Mutating a helical minibinder against a bacterial acetyltransferase

The target was a bacterial GCN5 family acetyltransferase, or possibly one domain of it: MVSALTIRPATDHDGDAIGNLIKAVFSDYPGCVFDRHGEFPERDAIASSFAADHGHIWVVEDAQSRILGCLGVTYSPAIGKAELHKVYLDRATRGQGIAQRMLTTALNWLGQTHVDCTDIVLWTDIRFEAGHRFYEKCGFTRTGETRDLDDLSVSSEYRFAANPADIRARIRQS

The starting binder was an 80-residue minibinder: SELEGLSEEELKKLLEEEFYKKIGKFGLPVVKAIRAGKITPETLKAIIEALKEVIKESGIEPDDDVNDLVKHLEDMLAAM

Structure prediction before any mutation:
């Protein structure tokens, strides 16, 4: 179990550490390969990239300033929907409720920043079963849609969706 | 151009980054062809060896992500 974990906004300087986190998470899943150079070109501007999409990204930091988690959200004003991106947690953070704390942080931000948001969606690899269970526990449901990505991992993804207000109510924390 | 004002170290990093991107883009059609059953083990082995030779001839030290691509292809070969 890691020592005290802090959630903070990411900065553009966090990109390399976020990339290292993603690589570590992918190492737990056979057939997953993180194509950092092709799939993470925005790493040197990670926070600015999310801001450009009306969003924000947070990181989980331990007492030694190691980045052990991240979660980002974007928002489309044209359709009134938010989307989660880059939801990764190092396995050492398990059992501490950190995933729920990060989601709560993002939903509070979304409710304050984009008050007209009606939906929050995400796509997640069919292999990330712990993530599927977490999202369902929080009140996300599978839409039944799948997609195939043109990436080195030959990824297939499930789509999940929820009403942000219902998730906030279900989590019970603010 | 955007090369103006870069230190020698910054220019080297930029050129290495472009090399790494090209290596990743090389890997994608190979992975797709393996998944489609269009590559024999002998052909994949030759492709991996050719990729390793390109990396060696570049003089650029492979980073962890290039090494992971090579390992990914080797693991796929072993599963054939």
């Amino acid at each position: 179990m890691v020592s005290a974990l802090t959630i903070r906004p990411a900065t553009d300087h966090d990109g390399d550490a976020i990339g290292n986190l993603i690589k570590a998470v992918f190492s737990d899943y056979p057939g997953c390969v993180f194509d950092r150079h092709g799939e993470f070109p925005e790493r040197d501007a990670i926070a600015s990239s999310f801001a450009a999409d009306h969003g924000h990204i947070w990181v989980v930091e331990d007492a030694q300033s190691r980045i052990l988690g991240c979660l980002g959200v974007t928002y489309s004003p044209a359709i009134g929907k938010a989307e989660l991106h880059k939801v990764y947690l190092d396995r050492a953070t398990r059992g501490q409720g950190i995933a729920q704390r990060m989601l709560t942080t993002a939903l509070n931000w979304l409710g304050q920043t984009h008050v007209d948001c009606t939906d929050i969606v995400l796509w997640t690899d069919i292999r990330f079963e712990a993530g599927h269970r977490f999202y369902e526990k929080c009140g996300f449901t599978r839409t039944g849609e799948t997609r195939d990505l043109d990436d080195l991992s030959v990824s297939s993804e499930y789509r999940f969706a929820a009403n942000p207000a219902d998730i906030r109510a279900r989590i019970r924390q603010s | 151009s955007e090369l103006e004002g870069l230190s020698e170290e910054e220019l080297k990093k930029l050129l290495e980054e472009e090399f790494y991107k090209k290596i990743g883009k090389f890997g994608l059609p190979v992975v797709k062809a393996i998944r489609a059953g269009k590559i024999t083990p002998e052909t994949l082995k030759a492709i991996i060896e050719a990729l390793k030779e390109v990396i060696k001839e570049s003089g650029i030290e492979p980073d962890d992500d290039v090494n992971d691509l090579v390992k990914h292809l080797e693991d796929m070969l072993a599963a054939m």

The target site combined helical residues (Lys23, Arg36 and His37) with two stretches of loop. One ran through Gly31, Val33, Phe34 and Asp35, with Arg43 further along, and the other held Asp150, Asp151, Leu152 and Val154. All structures and binding changes described here were predicted, and none was measured. Each variant was built on the best design so far, called the template, and compared with it.

The first mutation, p.Gly24Ile, put a branched side chain in the binder's first helix. The starting design had no reliable docking position, so Gly24 had no assignable contacts. With the mutation in place, the binder was predicted to bind more loosely, and the template stayed. The variant did not dock convincingly either, leaving no contacts to explain the drop.

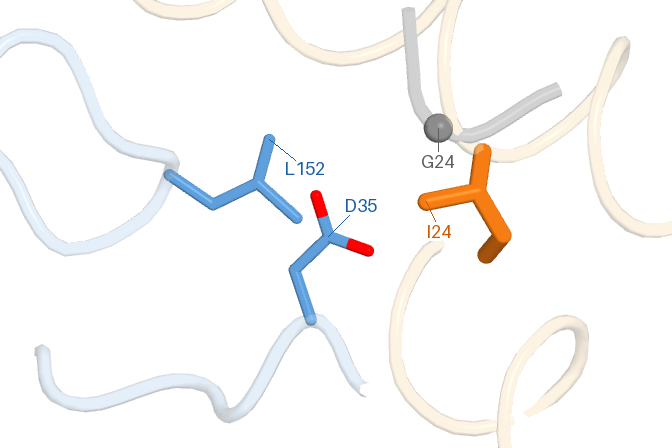
The p.Gly24Ile mutation beside target Asp35 and Leu152, with the old side chain in gray, the new one in orange and target residues in blue. Throughout, dashed lines are the polar contacts of just the one model drawn; only those that persist from model to model count as bonds in the text.

In the third helix, p.His72Asp replaced a histidine, its partners likewise unknown, with a short acid. Predicted affinity decreased relative to the template, and the mutation was dropped. Placement on the target remained uncertain, so the cause was unclear.

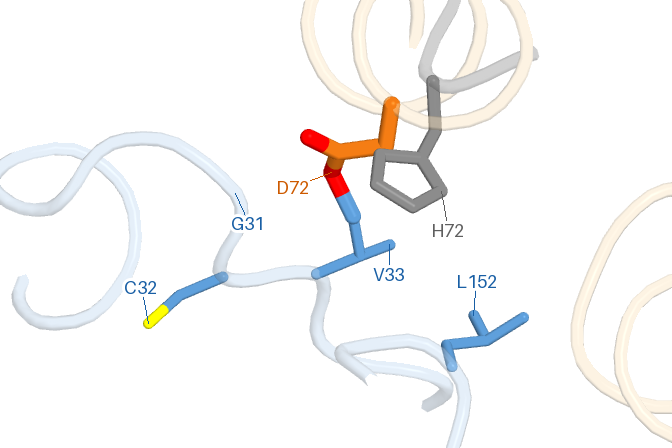
The p.His72Asp mutation with target Gly31, Cys32, Val33 and Leu152.

The p.Glu17Gln mutation removed a charge from the first helix, again with no dependable contacts to start from. The computed affinity roughly equaled that of the template, which was retained. Without a settled complex, this said little about whether the charge mattered.

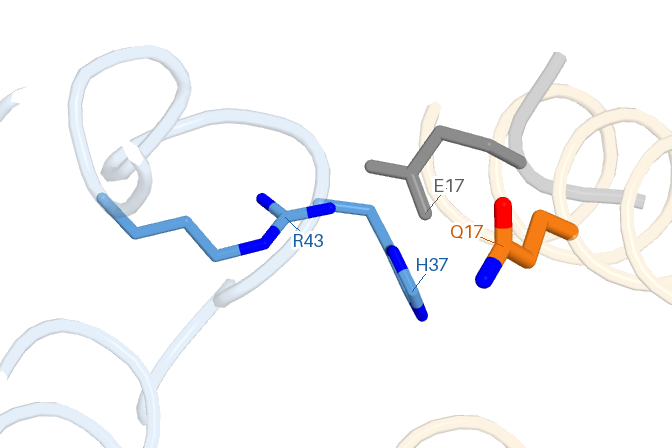
The p.Glu17Gln mutation with target His37 and Arg43.

The p.Glu16Gln/p.Lys22Ala variant neutralized two first-helix residues whose contacts were also undefined. Its predicted engagement with the target intensified, and it became the template. The binder now had a discernible position on the target, although neither new residue touched it consistently. The benefit was presumably indirect, and it could not be assigned to either mutation alone.

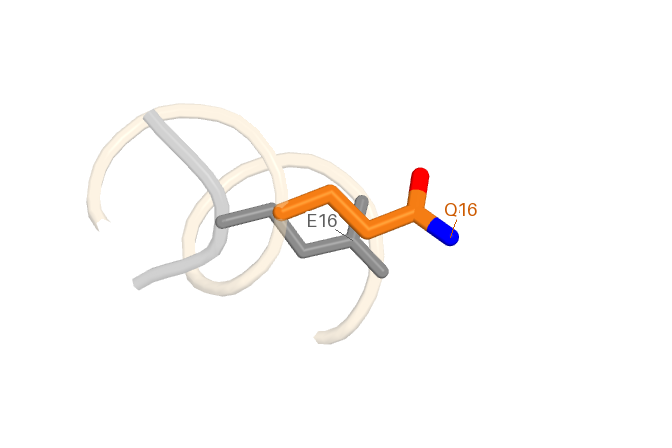
The p.Glu16Gln mutation, with no target residue close enough to draw.

Next, p.Gly27Ala added a methyl group where the first helix grazed target Leu152. Predicted binding went up sharply, and the mutation was carried forward. Ala27 still only grazed the leucine. Elsewhere, binder Glu17 came to rest against target His37, while binder Asp64 stopped packing against target Lys23. Alanine favors a helix much more than glycine does, so the likely gain was a steadier helix presenting its other side chains to the target.

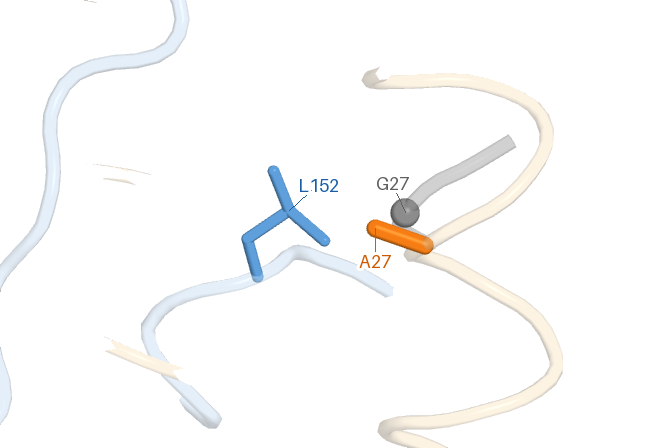
The p.Gly27Ala mutation with target Leu152.

One helical turn along, p.Val31Tyr enlarged a binder residue that lay against target Leu152. The variant was predicted to bind about as before and was not kept. The tyrosine reached target Val33 as well as Leu152. Binder Leu28 gained packing with target Asp150, binder Asp68 did so with target Lys23, and binder Arg35 formed a hydrogen bond to the backbone of target Gly31. However, binder His72 lost its packing against target Gly31 and Leu152 and its hydrogen bond to the Leu152 backbone. The large ring appeared to trade one set of contacts for another of similar value.

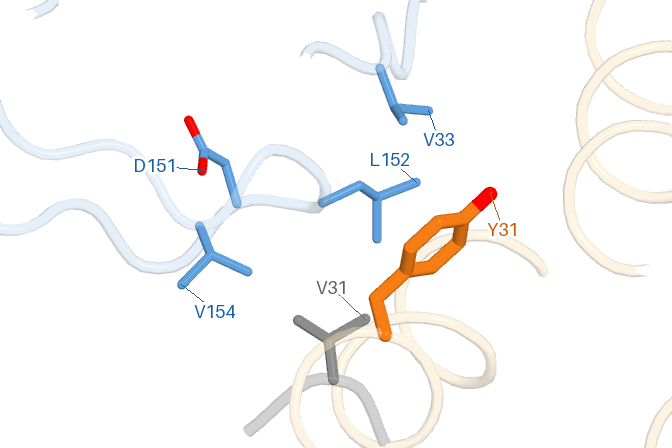
The p.Val31Tyr mutation with target Val33, Asp151, Leu152 and Val154.

The p.Tyr20Ala mutation removed a first-helix ring that packed against target His37. Modelled affinity fell relative to the template, so the tyrosine stayed. Ala20 hardly reached the histidine, and binder Glu17 lost both its hydrogen bond to target His37 and its salt bridge with target Arg43. The ring probably supplied contact surface of its own while helping to keep the neighboring polar groups aligned.

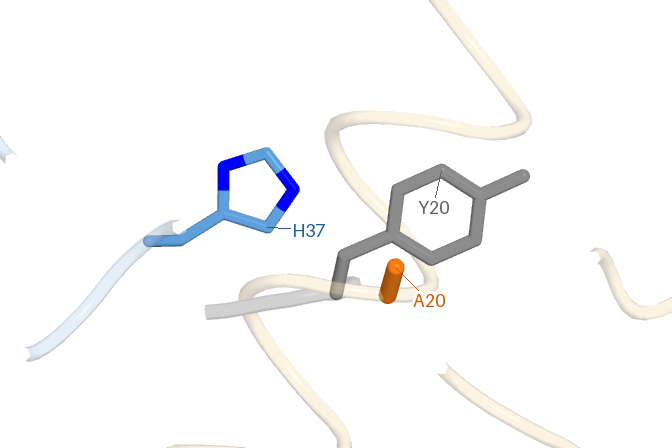
The p.Tyr20Ala mutation with target His37.

In the third helix, p.Leu69Ile reshaped a side chain that rested on target Leu152. The predicted affinity exceeded that of the template, and this variant took its place. Ile69 kept the leucine contact and also packed against target Asp35, while binder Leu28 picked up target Asp150. Isoleucine has the same size and oily character as leucine but branches closer to the backbone, a shape that seemed to fit better between the two target loops.

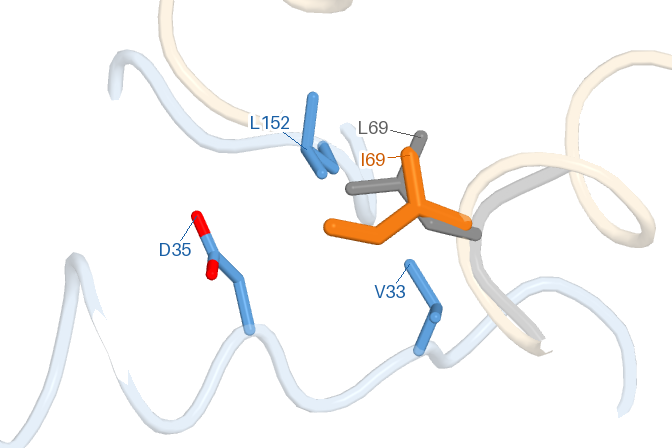
The p.Leu69Ile mutation with target Val33, Asp35 and Leu152.

The p.Tyr20Ala mutation was then made on this new template, where the tyrosine still lay against target His37. Predicted engagement with the target faded, and the mutation was discarded. This time the alanine did pack against His37, and binder Asp65 gained a hydrogen bond to it. But binder Glu17 again lost its own bond to the histidine, binder Ile69 left target Asp35, and binder His72 stopped packing against target Leu152. One reading is that the binder shifted to fill the space left by the ring, at a cost to the third helix.

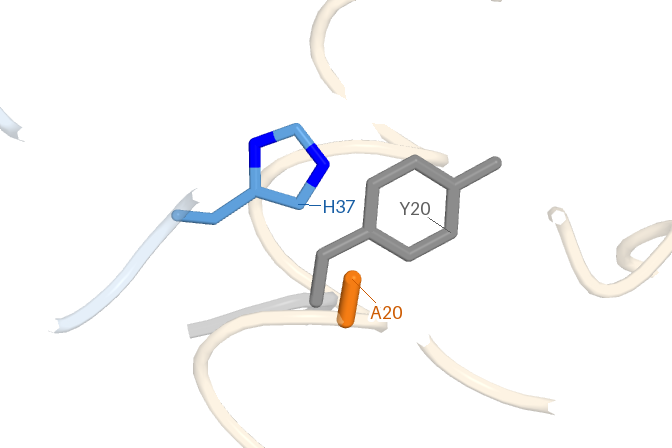
The p.Tyr20Ala mutation on the Ile69 template, with target His37.

In the second helix, p.Lys56Glu reversed the charge of a residue with no lasting target contact. Computed binding stayed about level, and so the template stood. The glutamate found no partner either, suggesting that charge here mattered little to the interface.

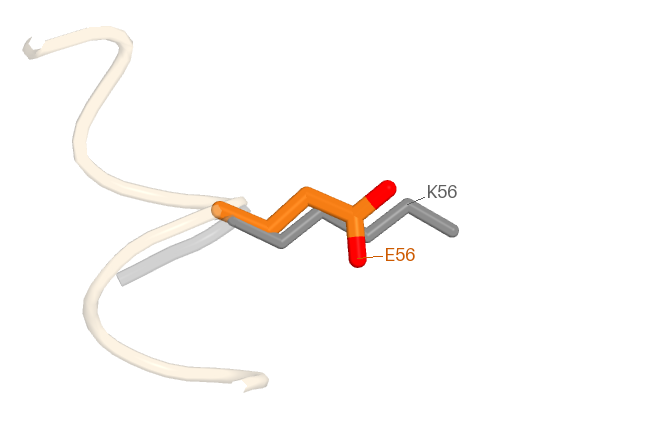
The p.Lys56Glu mutation, with no target residue in drawing range.

The p.Tyr20Glu/p.Asp68Glu variant replaced the ring on target His37 and lengthened a third-helix acid that formed a salt bridge with target Lys23. It was predicted to bind far more loosely and was set aside. Locally, little looked amiss: Glu20 packed against His37 and hydrogen bonded to it, and Glu68 kept the salt bridge. Yet binder Glu17 and Asp63 both lost their hydrogen bonds to His37, and binder Leu28 came off target Asp150. A new acid may have competed with those already around the histidine. Losing the ring fitted the alanine results, but the longer acid at position 68 could have shared the blame.

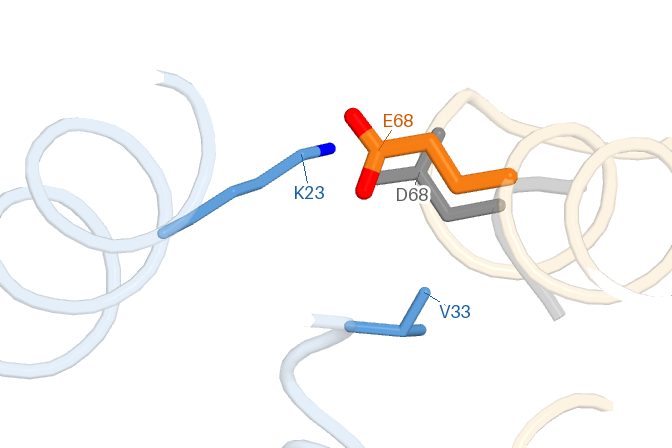
The p.Asp68Glu mutation with target Lys23 and Val33.

The p.Leu14Val/p.Ala33Gly variant trimmed two first-helix residues, neither in regular contact with the target. Predicted affinity was roughly maintained, and the pair was not taken up. Both new residues also stayed clear of the target, which probably explained the tolerance.

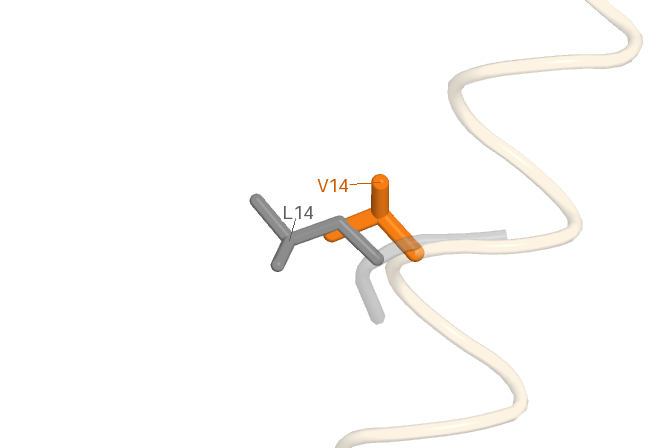
The p.Leu14Val mutation, with no target residue near enough to show.

Late in the third helix, p.Asp75Asn swapped an acid for its amide at a position lacking any stable target contact. The expected affinity about matched that of the template, which remained in use. Asn75 made no such contact either, so the charge apparently contributed little.

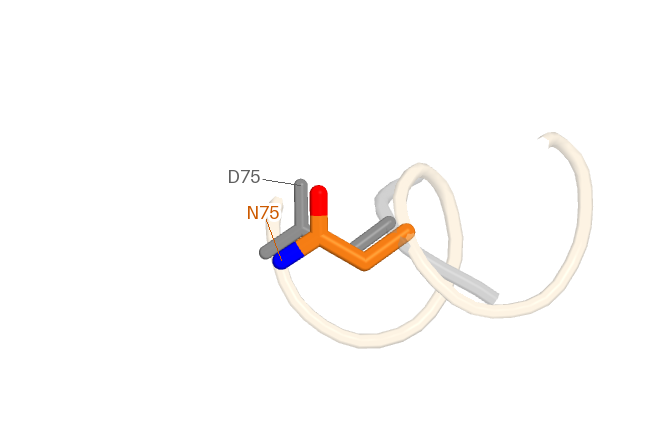
The p.Asp75Asn mutation, with no target residue close enough to appear.

With p.Gly24Val, attention returned to a binder glycine that now lightly brushed target Asp35 and Leu152. Engagement was predicted to weaken, and the glycine was retained. Val24 packed against both residues, and binder Tyr20 gained packing and a hydrogen bond with target Asp35. Meanwhile, binder Glu17 and Asp63 lost their hydrogen bonds to target His37, and binder Leu28 lost target Asp150. The valine probably acted as a wedge, making contacts of its own while displacing more useful ones.

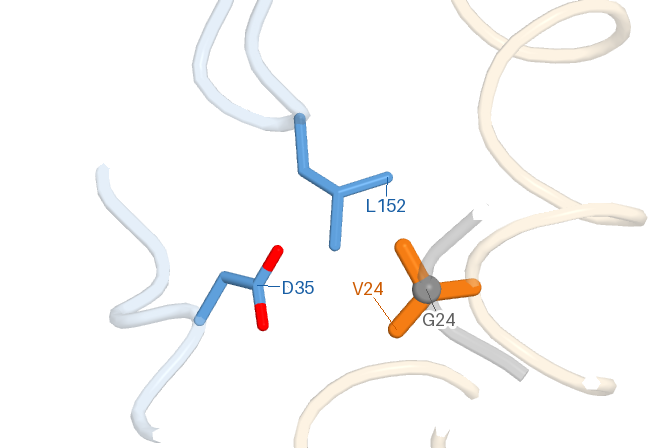
The p.Gly24Val mutation with target Asp35 and Leu152.

The p.Gly24Ser mutation put a small polar group at the same spot, next to target Asp35 and Leu152. Predicted binding went down steeply, and the template was unchanged. Ser24 hydrogen bonded to Asp35, and binder Tyr20 bonded to both Asp35 and the backbone of target Arg36. The bonds from binder Glu17 and Asp63 to target His37 vanished again, as did the packing of binder Asp65 against Arg36. Isoleucine, valine and serine had all fared worse than glycine, suggesting that this close approach suited having no side chain. Bulk alone could not explain why serine cost the most.

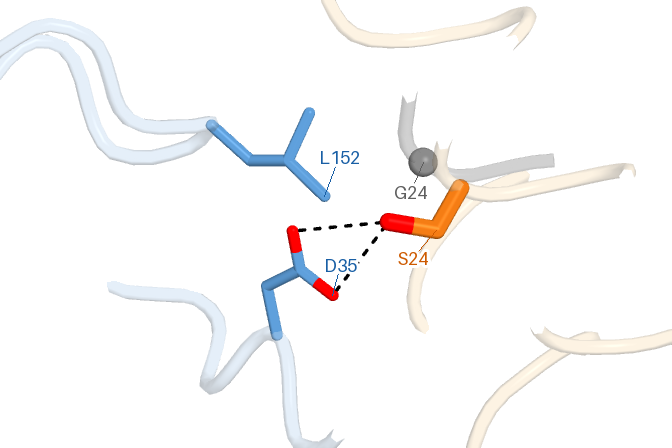
The p.Gly24Ser mutation with target Asp35 and Leu152.

The p.Ile69Phe mutation placed an aromatic ring where the binder packed against target Asp35 and Leu152. The variant was predicted to bind much more loosely, so isoleucine stayed. Phe69 held on to Leu152 but not Asp35, and binder His72 lost its packing against Leu152. With leucine also behind isoleucine, this position seemed to select for a compact shape as well as hydrophobicity.

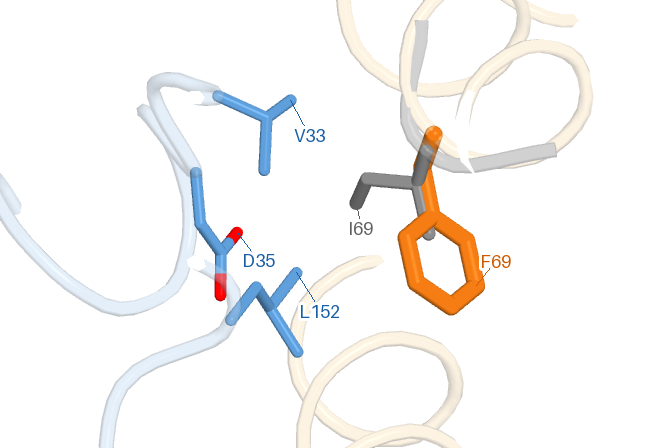
The p.Ile69Phe mutation with target Val33, Asp35 and Leu152.

The p.Leu28Asp mutation changed a first-helix residue that lay across target Asp150, Asp151 and Leu152. Modelled affinity dropped far below that of the template, and the leucine was kept. The binder no longer had a reliable docking position at all. The aspartate removed a nonpolar surface and brought a negative charge toward two target acids, so lost packing and repulsion probably both contributed.

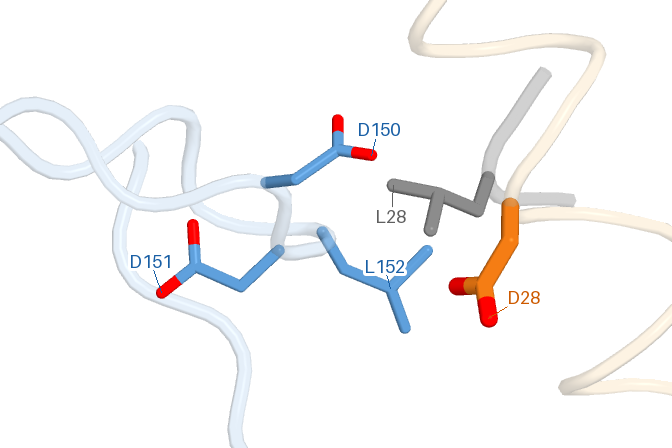
The p.Leu28Asp mutation with target Asp150, Asp151 and Leu152.

The p.Lys25Ala/p.Glu53Lys variant altered charges in the first and second helices, at positions with no persistent target contact. Its predicted engagement remained about steady, and it did not replace the template. Neither new residue engaged the target, consistent with both lying outside the interface.

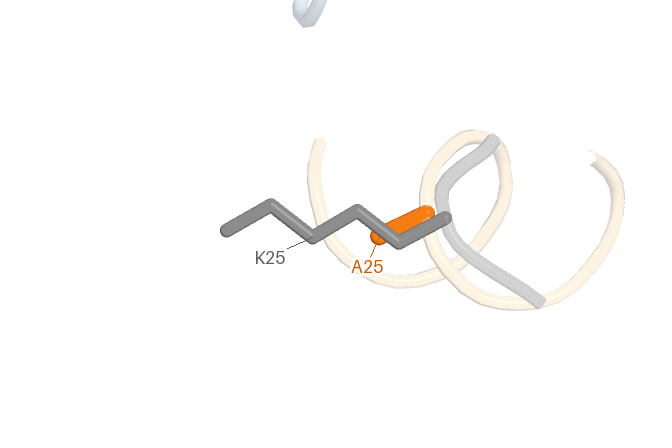
The p.Lys25Ala mutation, with no target residue near enough to draw.

The best design overall carried p.Glu16Gln/p.Lys22Ala/p.Gly27Ala/p.Leu69Ile. It had a confidently modelled interface and was predicted to bind far better than the starting design.

Its sequence was: SELEGLSEEELKKLLQEEFYKAIGKFALPVVKAIRAGKITPETLKAIIEALKEVIKESGIEPDDDVNDIVKHLEDMLAAM

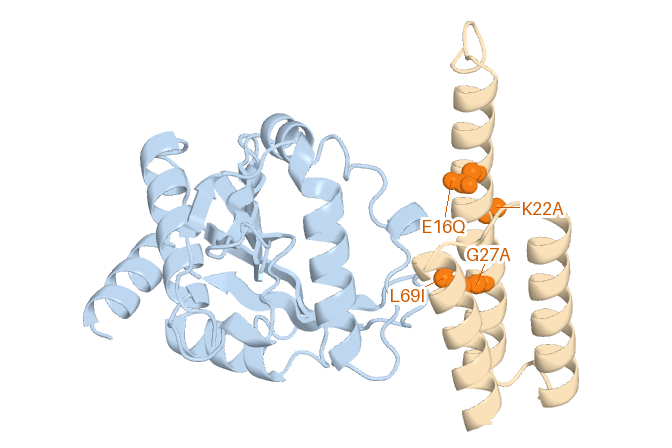
The whole final complex, with the target in pale blue, the binder in pale orange and side chains that differ from the start as orange spheres.

Against this target, the predictions favored a binder that gathered nonpolar surface around target Leu152, with leucine at binder position 28, isoleucine at 69, and His72 both packing and bonding to the target backbone. Nearby, binder Lys32 formed a salt bridge with target Asp150 and binder Arg35 lay against target Val154, though neither was varied. Target His37 formed a second anchor, met by the ring of binder Tyr20, packing from binder Lys21 and hydrogen bonds from binder Glu17 and Asp63. Binder acids answered the target's basic residues: Glu17 paired with Arg43, Asp65 with Lys23 and Arg36, and Asp68 with Lys23, which also bonded to the backbone of binder Asp64.

Within the first helix, the predictions preferred alanine at position 27 but glycine at 24. They argued against an acid at 28, phenylalanine at 69, removing the ring at 20 and, on weaker evidence, an acid at 72. Above all, they disfavored new local contacts that came at the expense of the existing hydrogen bonds to target His37.